Side chain edits in a minibinder for a ubiquitin-like domain-containing protein

The target is a ubiquitin-like domain-containing protein from Saprolegniaceae.

Target sequence: MEKLQLAIPTTRDVPDEESKVDDARRLQEEDIDIVFELPDGSEVQEKFKKGQTIAVLKSYLSMEFDLPMESLKLLHRDTTLIDPYTITDYPDLEALDHVRLRVKQSRK

Starting binder sequence: SRLRMIFRKNRDRILDLLGKLSVPDLYRFVRDNREIYKYYRRRLRATDSEAEKDRLAQEFENKILELVERYEQ

Structure prediction before any mutation:
């Protein structure tokens, strides 16, 4: 009878796999303080979850500063950050609890 | 500014919603939000009365929350 297959294997005896899933979830829930360097030279600091996408970061800037989203680029050093990716998808950002990002706005 | 403070007051709920939306719906929400913001910014600039500014800010918050509720469904 198939009761052993209905007794869902809980993975309780394989803590490494459960620990890796828990670690990934914990990383996505971690905070990161982001300083946005705006094109006019001013700065704004806001806290985000590392599981949030670049699109969410740009949405914040768009609404806070009344800027069209399509005109915004976010850069870390020389790397343009891409809308569907999360902060955790960038190795250079993943381990940080504080980062500076440059905001560029296209004029047209 | 009054409108910026209202956005910050509701920031966590708005960001939580945005994290759940598809990219197309996120862009639509941002467009709709910016249209509401521009309307109330114009009205605030057109009045000198502090009491009217407070009323407009409350009206703005109500409109933003209605927008949020629409997209949460």
């Amino acid at each position: 009878m198939e009761k052993l297959q209905l007794a869902i294997p809980t993975t309780r005896d394989v803590p490494d796999e459960e620990s890796k899933v828990d670690d990934a979830r914990r990383l996505q829930e971690e905070d990161i303080d982001i300083v946005f360097e705006l094109p006019d030279g001013s700065e704004v600091q806001e806290k985000f979850k590392k599981g949030q996408t670049i699109a969410v970061l740009k949405s914040y800037l768009s609404m806070e500063f009344d800027l069209p989203m399509e005109s915004l680029k976010l850069l870390h050093r020389d790397t343009t950050l891409i809308d569907p990716y999360t902060i955790t998808d960038y190795p250079d950002l993943e381990a940080l609890d504080h980062v500076r990002l440059r905001v560029k706005q296209s004029r047209k | 500014s009054r409108l910026r403070m209202i956005f910050r007051k509701n920031r966590d709920r708005i960001l939580d919603l945005l994290g759940k939306l598809s990219v197309p719906d996120l862009y639509r929400f941002v467009r709709d939000n910016r249209e509401i913001y521009k309307y109330y910014r114009r009205r605030l600039r057109a009045t000198d009365s502090e009491a009217e500014k407070d009323r407009l800010a409350q009206e703005f918050e109500n409109k933003i929350l209605e927008l949020v509720e629409r997209y949460e469904q």

Nothing here has been measured at the bench: every structure and every outcome is a computer prediction.

The first trial makes the edit Arg41Val in the second helix of the starting binder, which is the reference until a variant improves on it. Predicted affinity decreases. Arg41 forms a salt bridge with Asp66 in a target loop, and with valine the model cannot place the binder reliably. A short, uncharged side chain presumably has no way to replace that pairing.

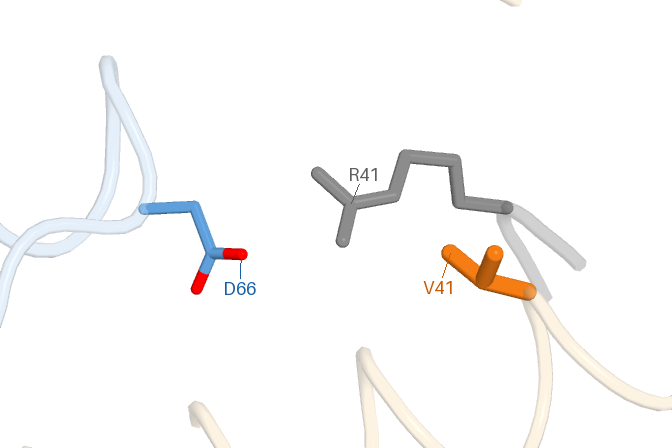
Arg41Val beside target Asp66, with the old side chain in gray, the new one in orange and the target in blue. The close-ups each come from a single predicted structure, whose polar contacts are dashed; the discussion ignores those that don't recur across predictions.

Lys38Asn, one turn back along the same helix, makes the design less likely to bind, by the model. Lys38 rests against the same target residue, Asp66, whereas the variant has no convincing bound position. Asparagine is polar, but it probably lacks the reach and positive charge that suit this acidic spot.

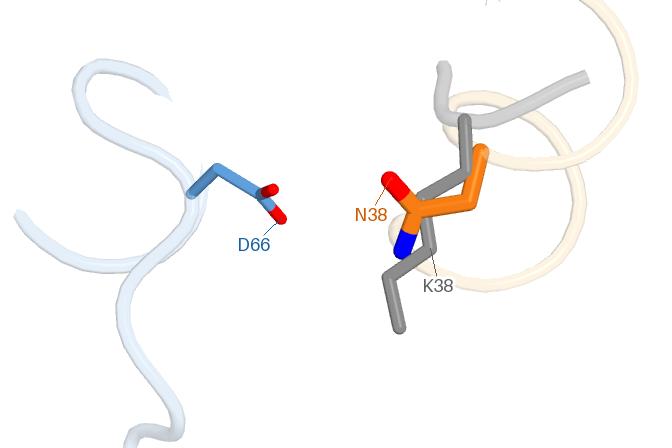
Lys38Asn, shown with target Asp66.

With Arg34Val, also in the second helix, predicted affinity falls. Arg34 lies along the target's Asp66, Leu67 and Pro68 and makes a salt bridge to Asp66. Arginine can pack with its long stem while pairing through its charged tip, and losing both features may be why the valine variant's placement is uncertain.

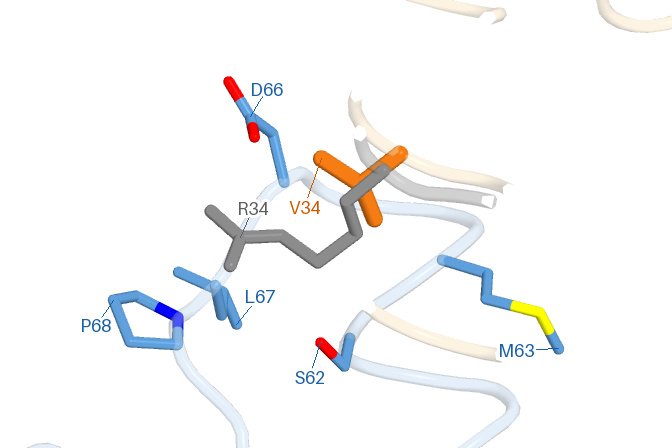
Arg34Val among target Ser62, Met63, Asp66, Leu67 and Pro68.

Leu18Met, in the binder's first helix, leaves predicted affinity about where it was. Leucine only grazes the target's Val56, Ser59 and Met63, and the longer, more flexible methionine settles against all three. Binder Leu26 also picks up target Ser59, while binder Arg8 loses its salt bridge to Glu46. The added packing brings no clear net benefit, and the edit is not kept.

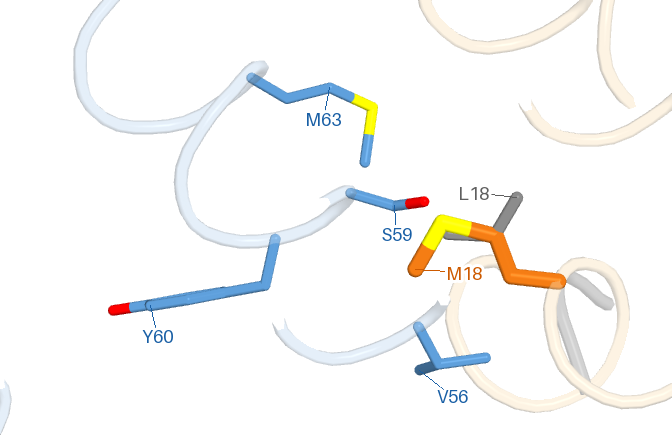
Leu18Met facing target Val56, Ser59, Tyr60 and Met63.

The model rates Arg8Leu as less likely to bind. From the first helix, Arg8 forms salt bridges to the target's Glu46, on a strand, and Glu64, on a helix. Leucine cannot pair with either acid, a plausible reason why no dependable complex emerges.

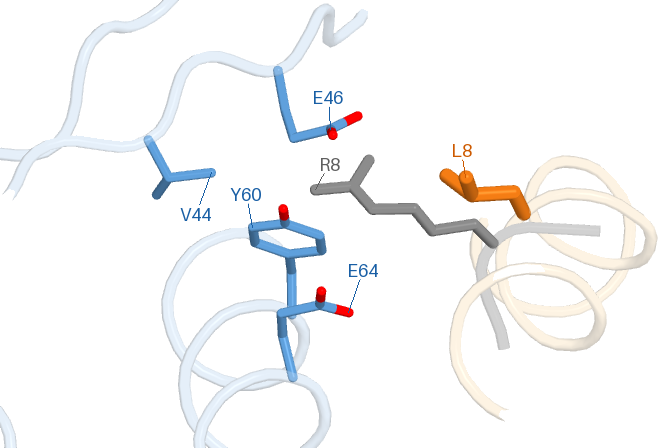
Arg8Leu with target Val44, Glu46, Tyr60 and Glu64.

Next door, Phe7His has little effect on predicted affinity. Phe7 sits against the target's Tyr60 and Met63, while the smaller, more polar histidine just brushes Met63. The binder also loses the Arg8 bridge to Glu46, the Arg11 hydrogen bond to the Lys47 backbone and the Leu15 contact with Phe48, although its Tyr27 gains packing against Asp83. The first helix seems to tolerate some loosening. The reference keeps phenylalanine.

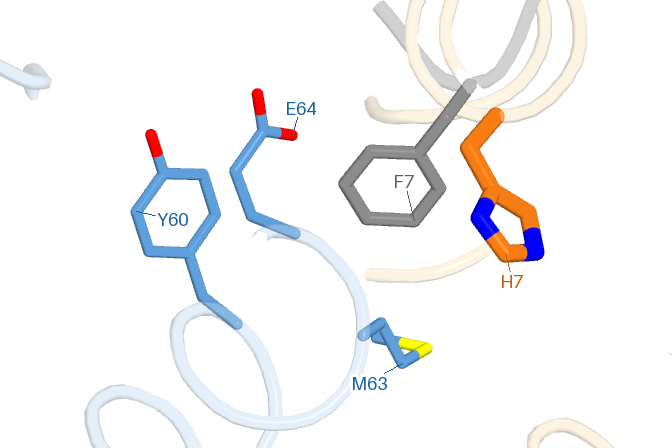
Phe7His near target Tyr60, Met63 and Glu64.

Arg34Tyr lowers predicted affinity. Arginine's contacts with the target loop from Asp66 to Pro68 give way to a complex the model cannot settle on. Since a large aromatic ring and a small valine both fall short at this position, bulk alone appears insufficient, and charge or flexibility probably matters.

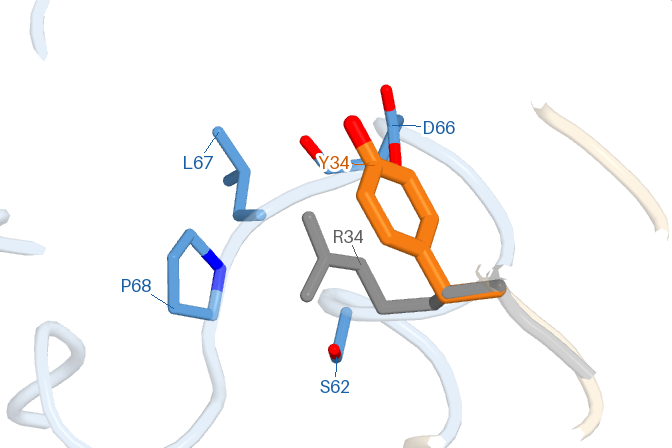
Arg34Tyr, with the variant laid onto the reference's pose, beside target Ser62, Asp66, Leu67 and Pro68.

After Tyr37His, in the second helix, the binder is about as likely to bind as before, by the model. Tyrosine's light touch on target Asp66 disappears, so there seems to be little to lose locally. Elsewhere, binder Leu18 gains contact with Met63, while Arg4, Arg8 and Arg11 each give up an interaction with the target. The edit is set aside.

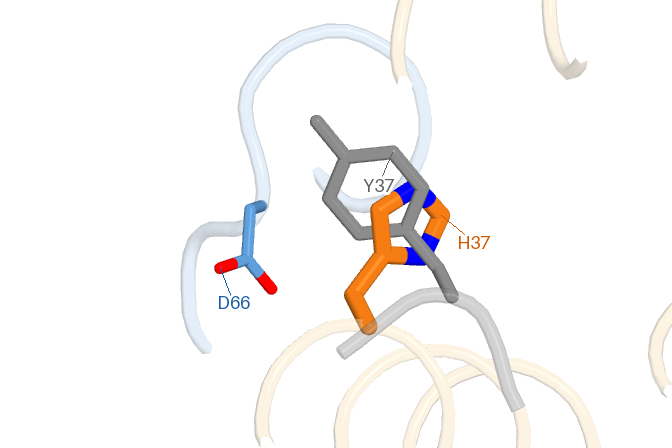
Tyr37His and target Asp66.

Predicted affinity drops with Arg11His, in the first helix. Arg11 holds a target strand, lying against Glu46, pairing with its charge and hydrogen bonding to the backbone of Lys47. Histidine is shorter and mostly neutral, which may explain why the variant finds no well-defined place on the target.

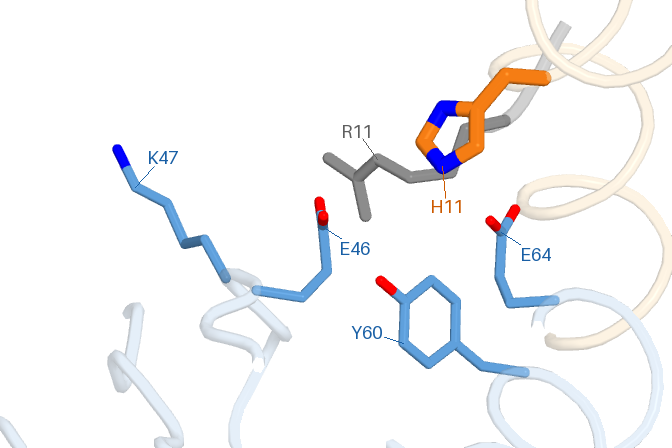
Arg11His with target Glu46, Lys47, Tyr60 and Glu64.

Ala51Glu, in the binder's third helix, makes no appreciable difference to predicted affinity. Neither side chain has a lasting contact with the target, so the new charge is probably too remote to matter. The starting design remains the reference.

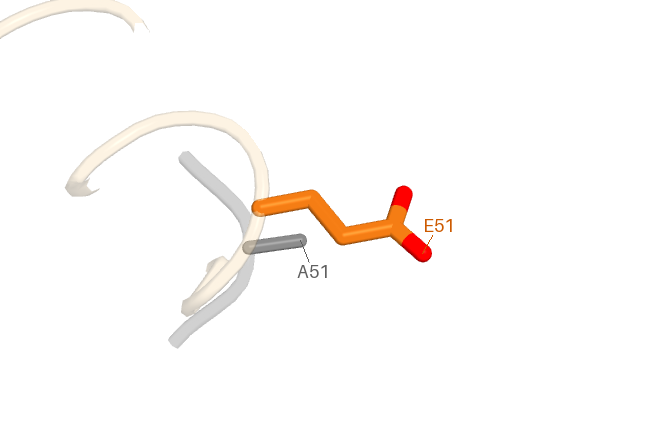
Ala51Glu, with no target residue close enough to draw.

The next trial, Leu26Ile, increases predicted affinity by a large margin. Near the start of the second helix, Leu26 touches the target's Ala55, Val56 and Met69, and isoleucine keeps only Met69 in this prediction. Around it, binder Val23 gains Ala55 and Asp83, and binder Tyr27 now packs against Asp83. The first helix loses the Arg4 packing on Glu64, the Arg8 bridge to Glu46 and the Leu15 contact with Phe48.

Isoleucine has the same atoms as leucine but branches closer to the backbone. That shape may let this end of the helix seat better, though the contacts alone do not explain so large a gain. This variant becomes the reference.

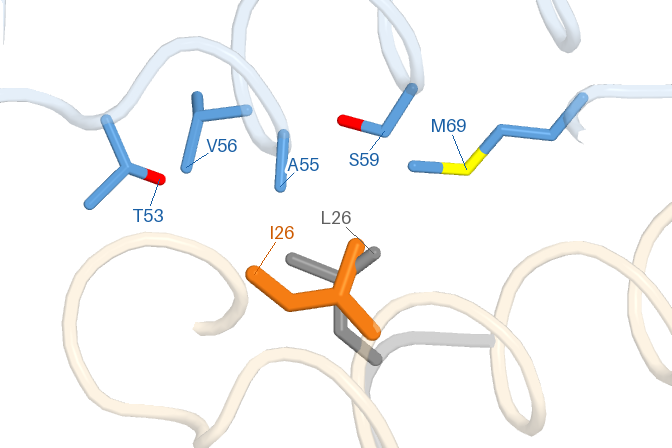
Leu26Ile among target Thr53, Ala55, Val56, Ser59 and Met69.

Adding Lys38Arg makes the design more likely to bind, by the model. In the current reference Lys38 has no persistent contact with the target, whereas arginine forms a salt bridge with Asp66. Its longer reach and broad charged tip probably close the gap, which also fits the poorer result for short, neutral asparagine. The edit joins Leu26Ile in the reference.

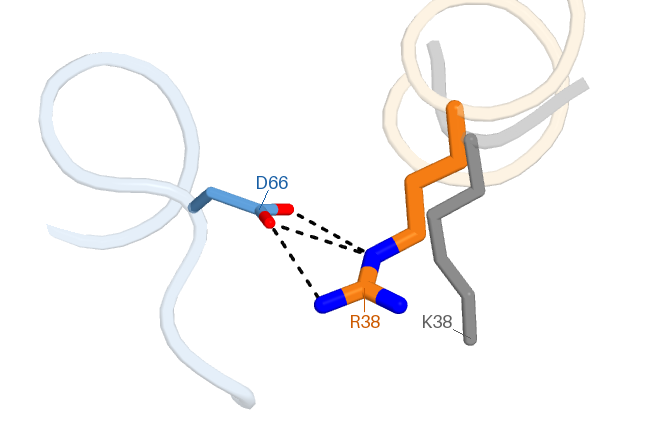
Lys38Arg next to target Asp66.

Phe7Ile decreases predicted affinity. Phe7 now lies against the target's Met63 and Glu64, but isoleucine holds neither, and binder Val30 loses Met63 as well. Histidine was tolerated here, so a flat ring may fit better than a branched chain, although the two edits were made on different references.

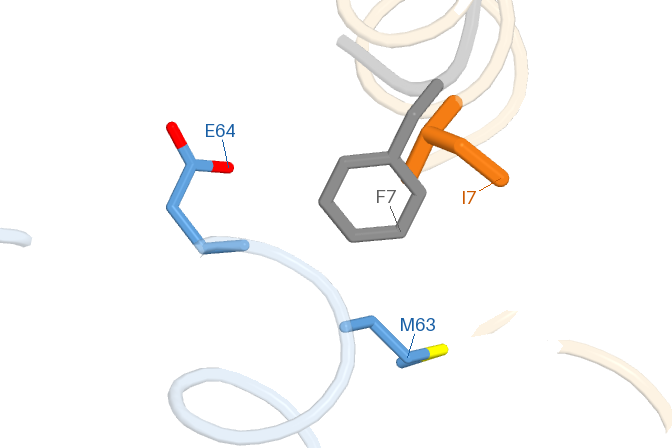
Phe7Ile facing target Met63 and Glu64.

With Arg11Tyr, the model finds binding less likely. Tyrosine preserves arginine's packing against the target's Glu46 and Tyr60 but cannot form the salt bridge to Glu46, and binder Ile14 slips off Met63. Together with the histidine result, this suggests that position 11 needs its positive charge.

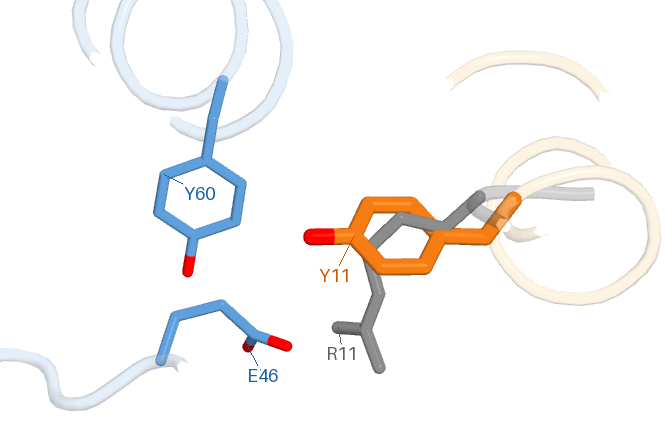
Arg11Tyr beside target Glu46 and Tyr60.

Asn10Val, in the first helix, sends predicted affinity sharply down. Neither residue touches the target consistently, yet contacts change elsewhere. Binder Leu15 gains Val56 and Tyr60, and Tyr37 gains Met63, while binder Phe7 and Asn33 lose Met63 and Ile26 loses the Ala55 contact it has in this reference. Valine is a relatively poor helix former and might disturb how the helices sit, but no direct contact accounts for the drop.

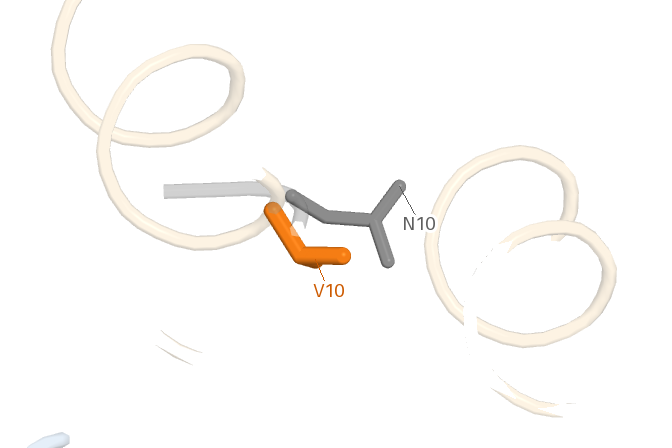
Asn10Val, with no target residue within drawing range.

Predicted affinity holds roughly steady with Ile26Gln. Isoleucine's packing against target Ala55 and Met69 is replaced by contact with Val56 and hydrogen bonds to the side chain and backbone of Thr53. The whole binder shifts: its Val23 leaves Ala55, Asp83 and Pro84, its Ser1 and Arg11 hydrogen bond to Asp66 and Tyr60 respectively, and its Arg4 meets Phe65. This looks like an even trade between two arrangements, and isoleucine stays.

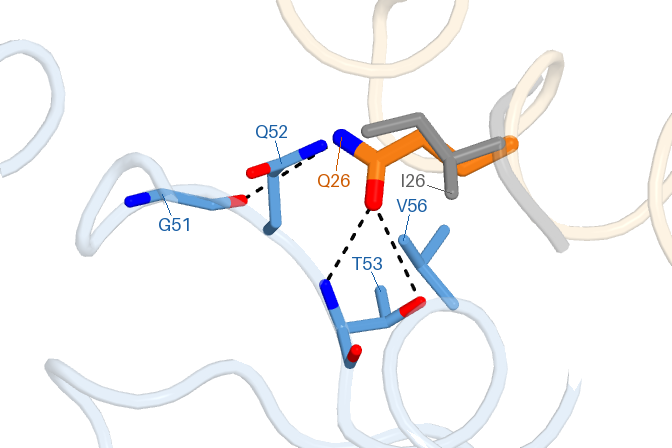
Ile26Gln, with the old binder laid onto the new pose, near target Gly51, Gln52, Thr53 and Val56.

Asn33Tyr, midway along the second helix, raises predicted affinity. Both side chains touch target Met63, but an aromatic ring offers methionine a broader, less polar surface, which may be the advantage. Binder Phe7 also gains contact with target Tyr60. The edit is carried into the reference.

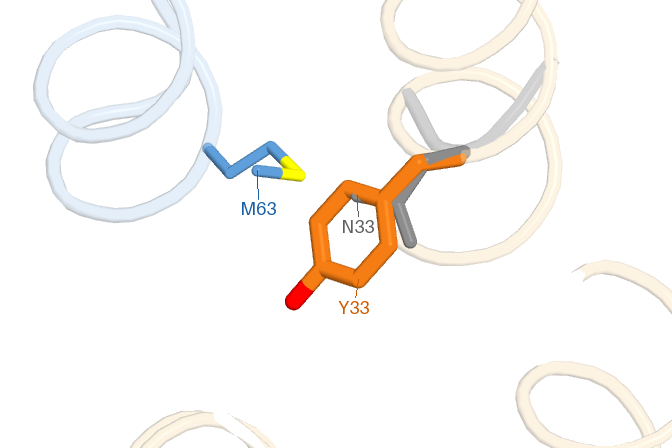
Asn33Tyr alongside target Met63.

Tyr37Phe leaves the modelled likelihood of binding essentially unchanged. Either ring rests against target Asp66, so the hydroxyl seems dispensable. Binder Arg4 loses its salt bridge to Glu64 without an evident net cost, and the reference retains tyrosine.

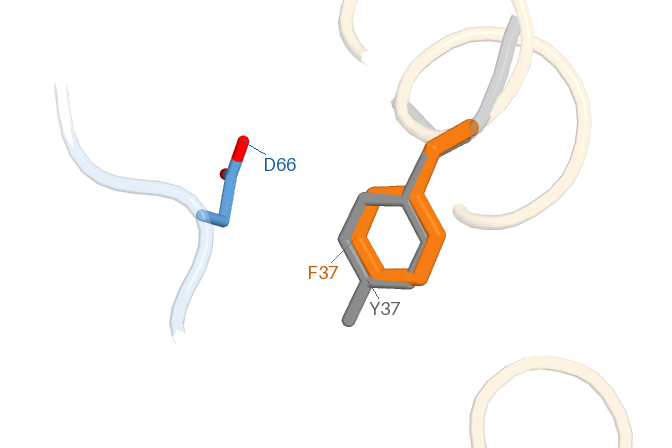
Tyr37Phe, shown with target Asp66.

The best design of the series combines Leu26Ile, Asn33Tyr and Lys38Arg. By the model, it is far more likely to bind than the start, and its interface is predicted with confidence.

Final binder sequence: SRLRMIFRKNRDRILDLLGKLSVPDIYRFVRDYREIYRYYRRRLRATDSEAEKDRLAQEFENKILELVERYEQ

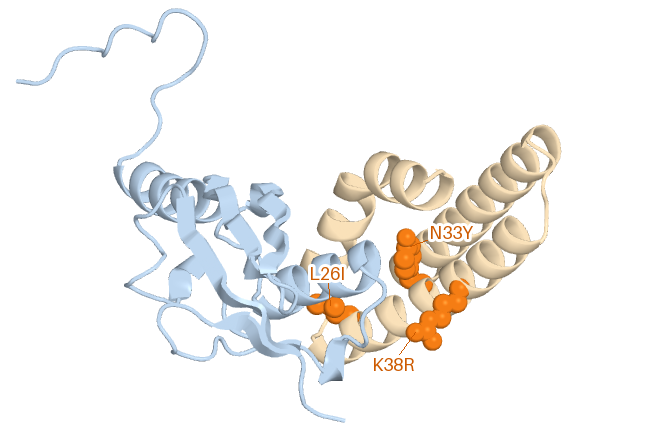
The whole final complex, with the target in pale blue, the binder in pale orange and binder Ile26, Tyr33 and Arg38 as orange spheres.

The predictions favor a binder that meets this target's acidic residues with long, positive side chains. Binder Arg34, Arg38 and Arg41 converge on target Asp66 from successive helical turns, while binder Arg11 pairs with Glu46 and Arg4 with Glu64. Arginine is also preferred to leucine at position 8 in the starting design, though it is not among the final contacts.

The target's methionines call for nonpolar and aromatic partners. Binder Phe7, Ile14, Phe29, Val30 and Tyr33 surround Met63, with rings favored at positions 7 and 33. Binder Ile26, Tyr27 and Val30 cover Met69, and Val23 and Tyr27 extend the interface to target Asp83. At position 26, isoleucine is strongly preferred to leucine, and glutamine does about as well as isoleucine in a shifted arrangement.

The predictions argue against neutral replacements at binder positions 8, 11, 34, 38 and 41, against isoleucine at 7, and especially against valine at 10, even though that residue makes no steady contact. Positions 18, 37 and 51 accept the edits tried with little change in predicted affinity.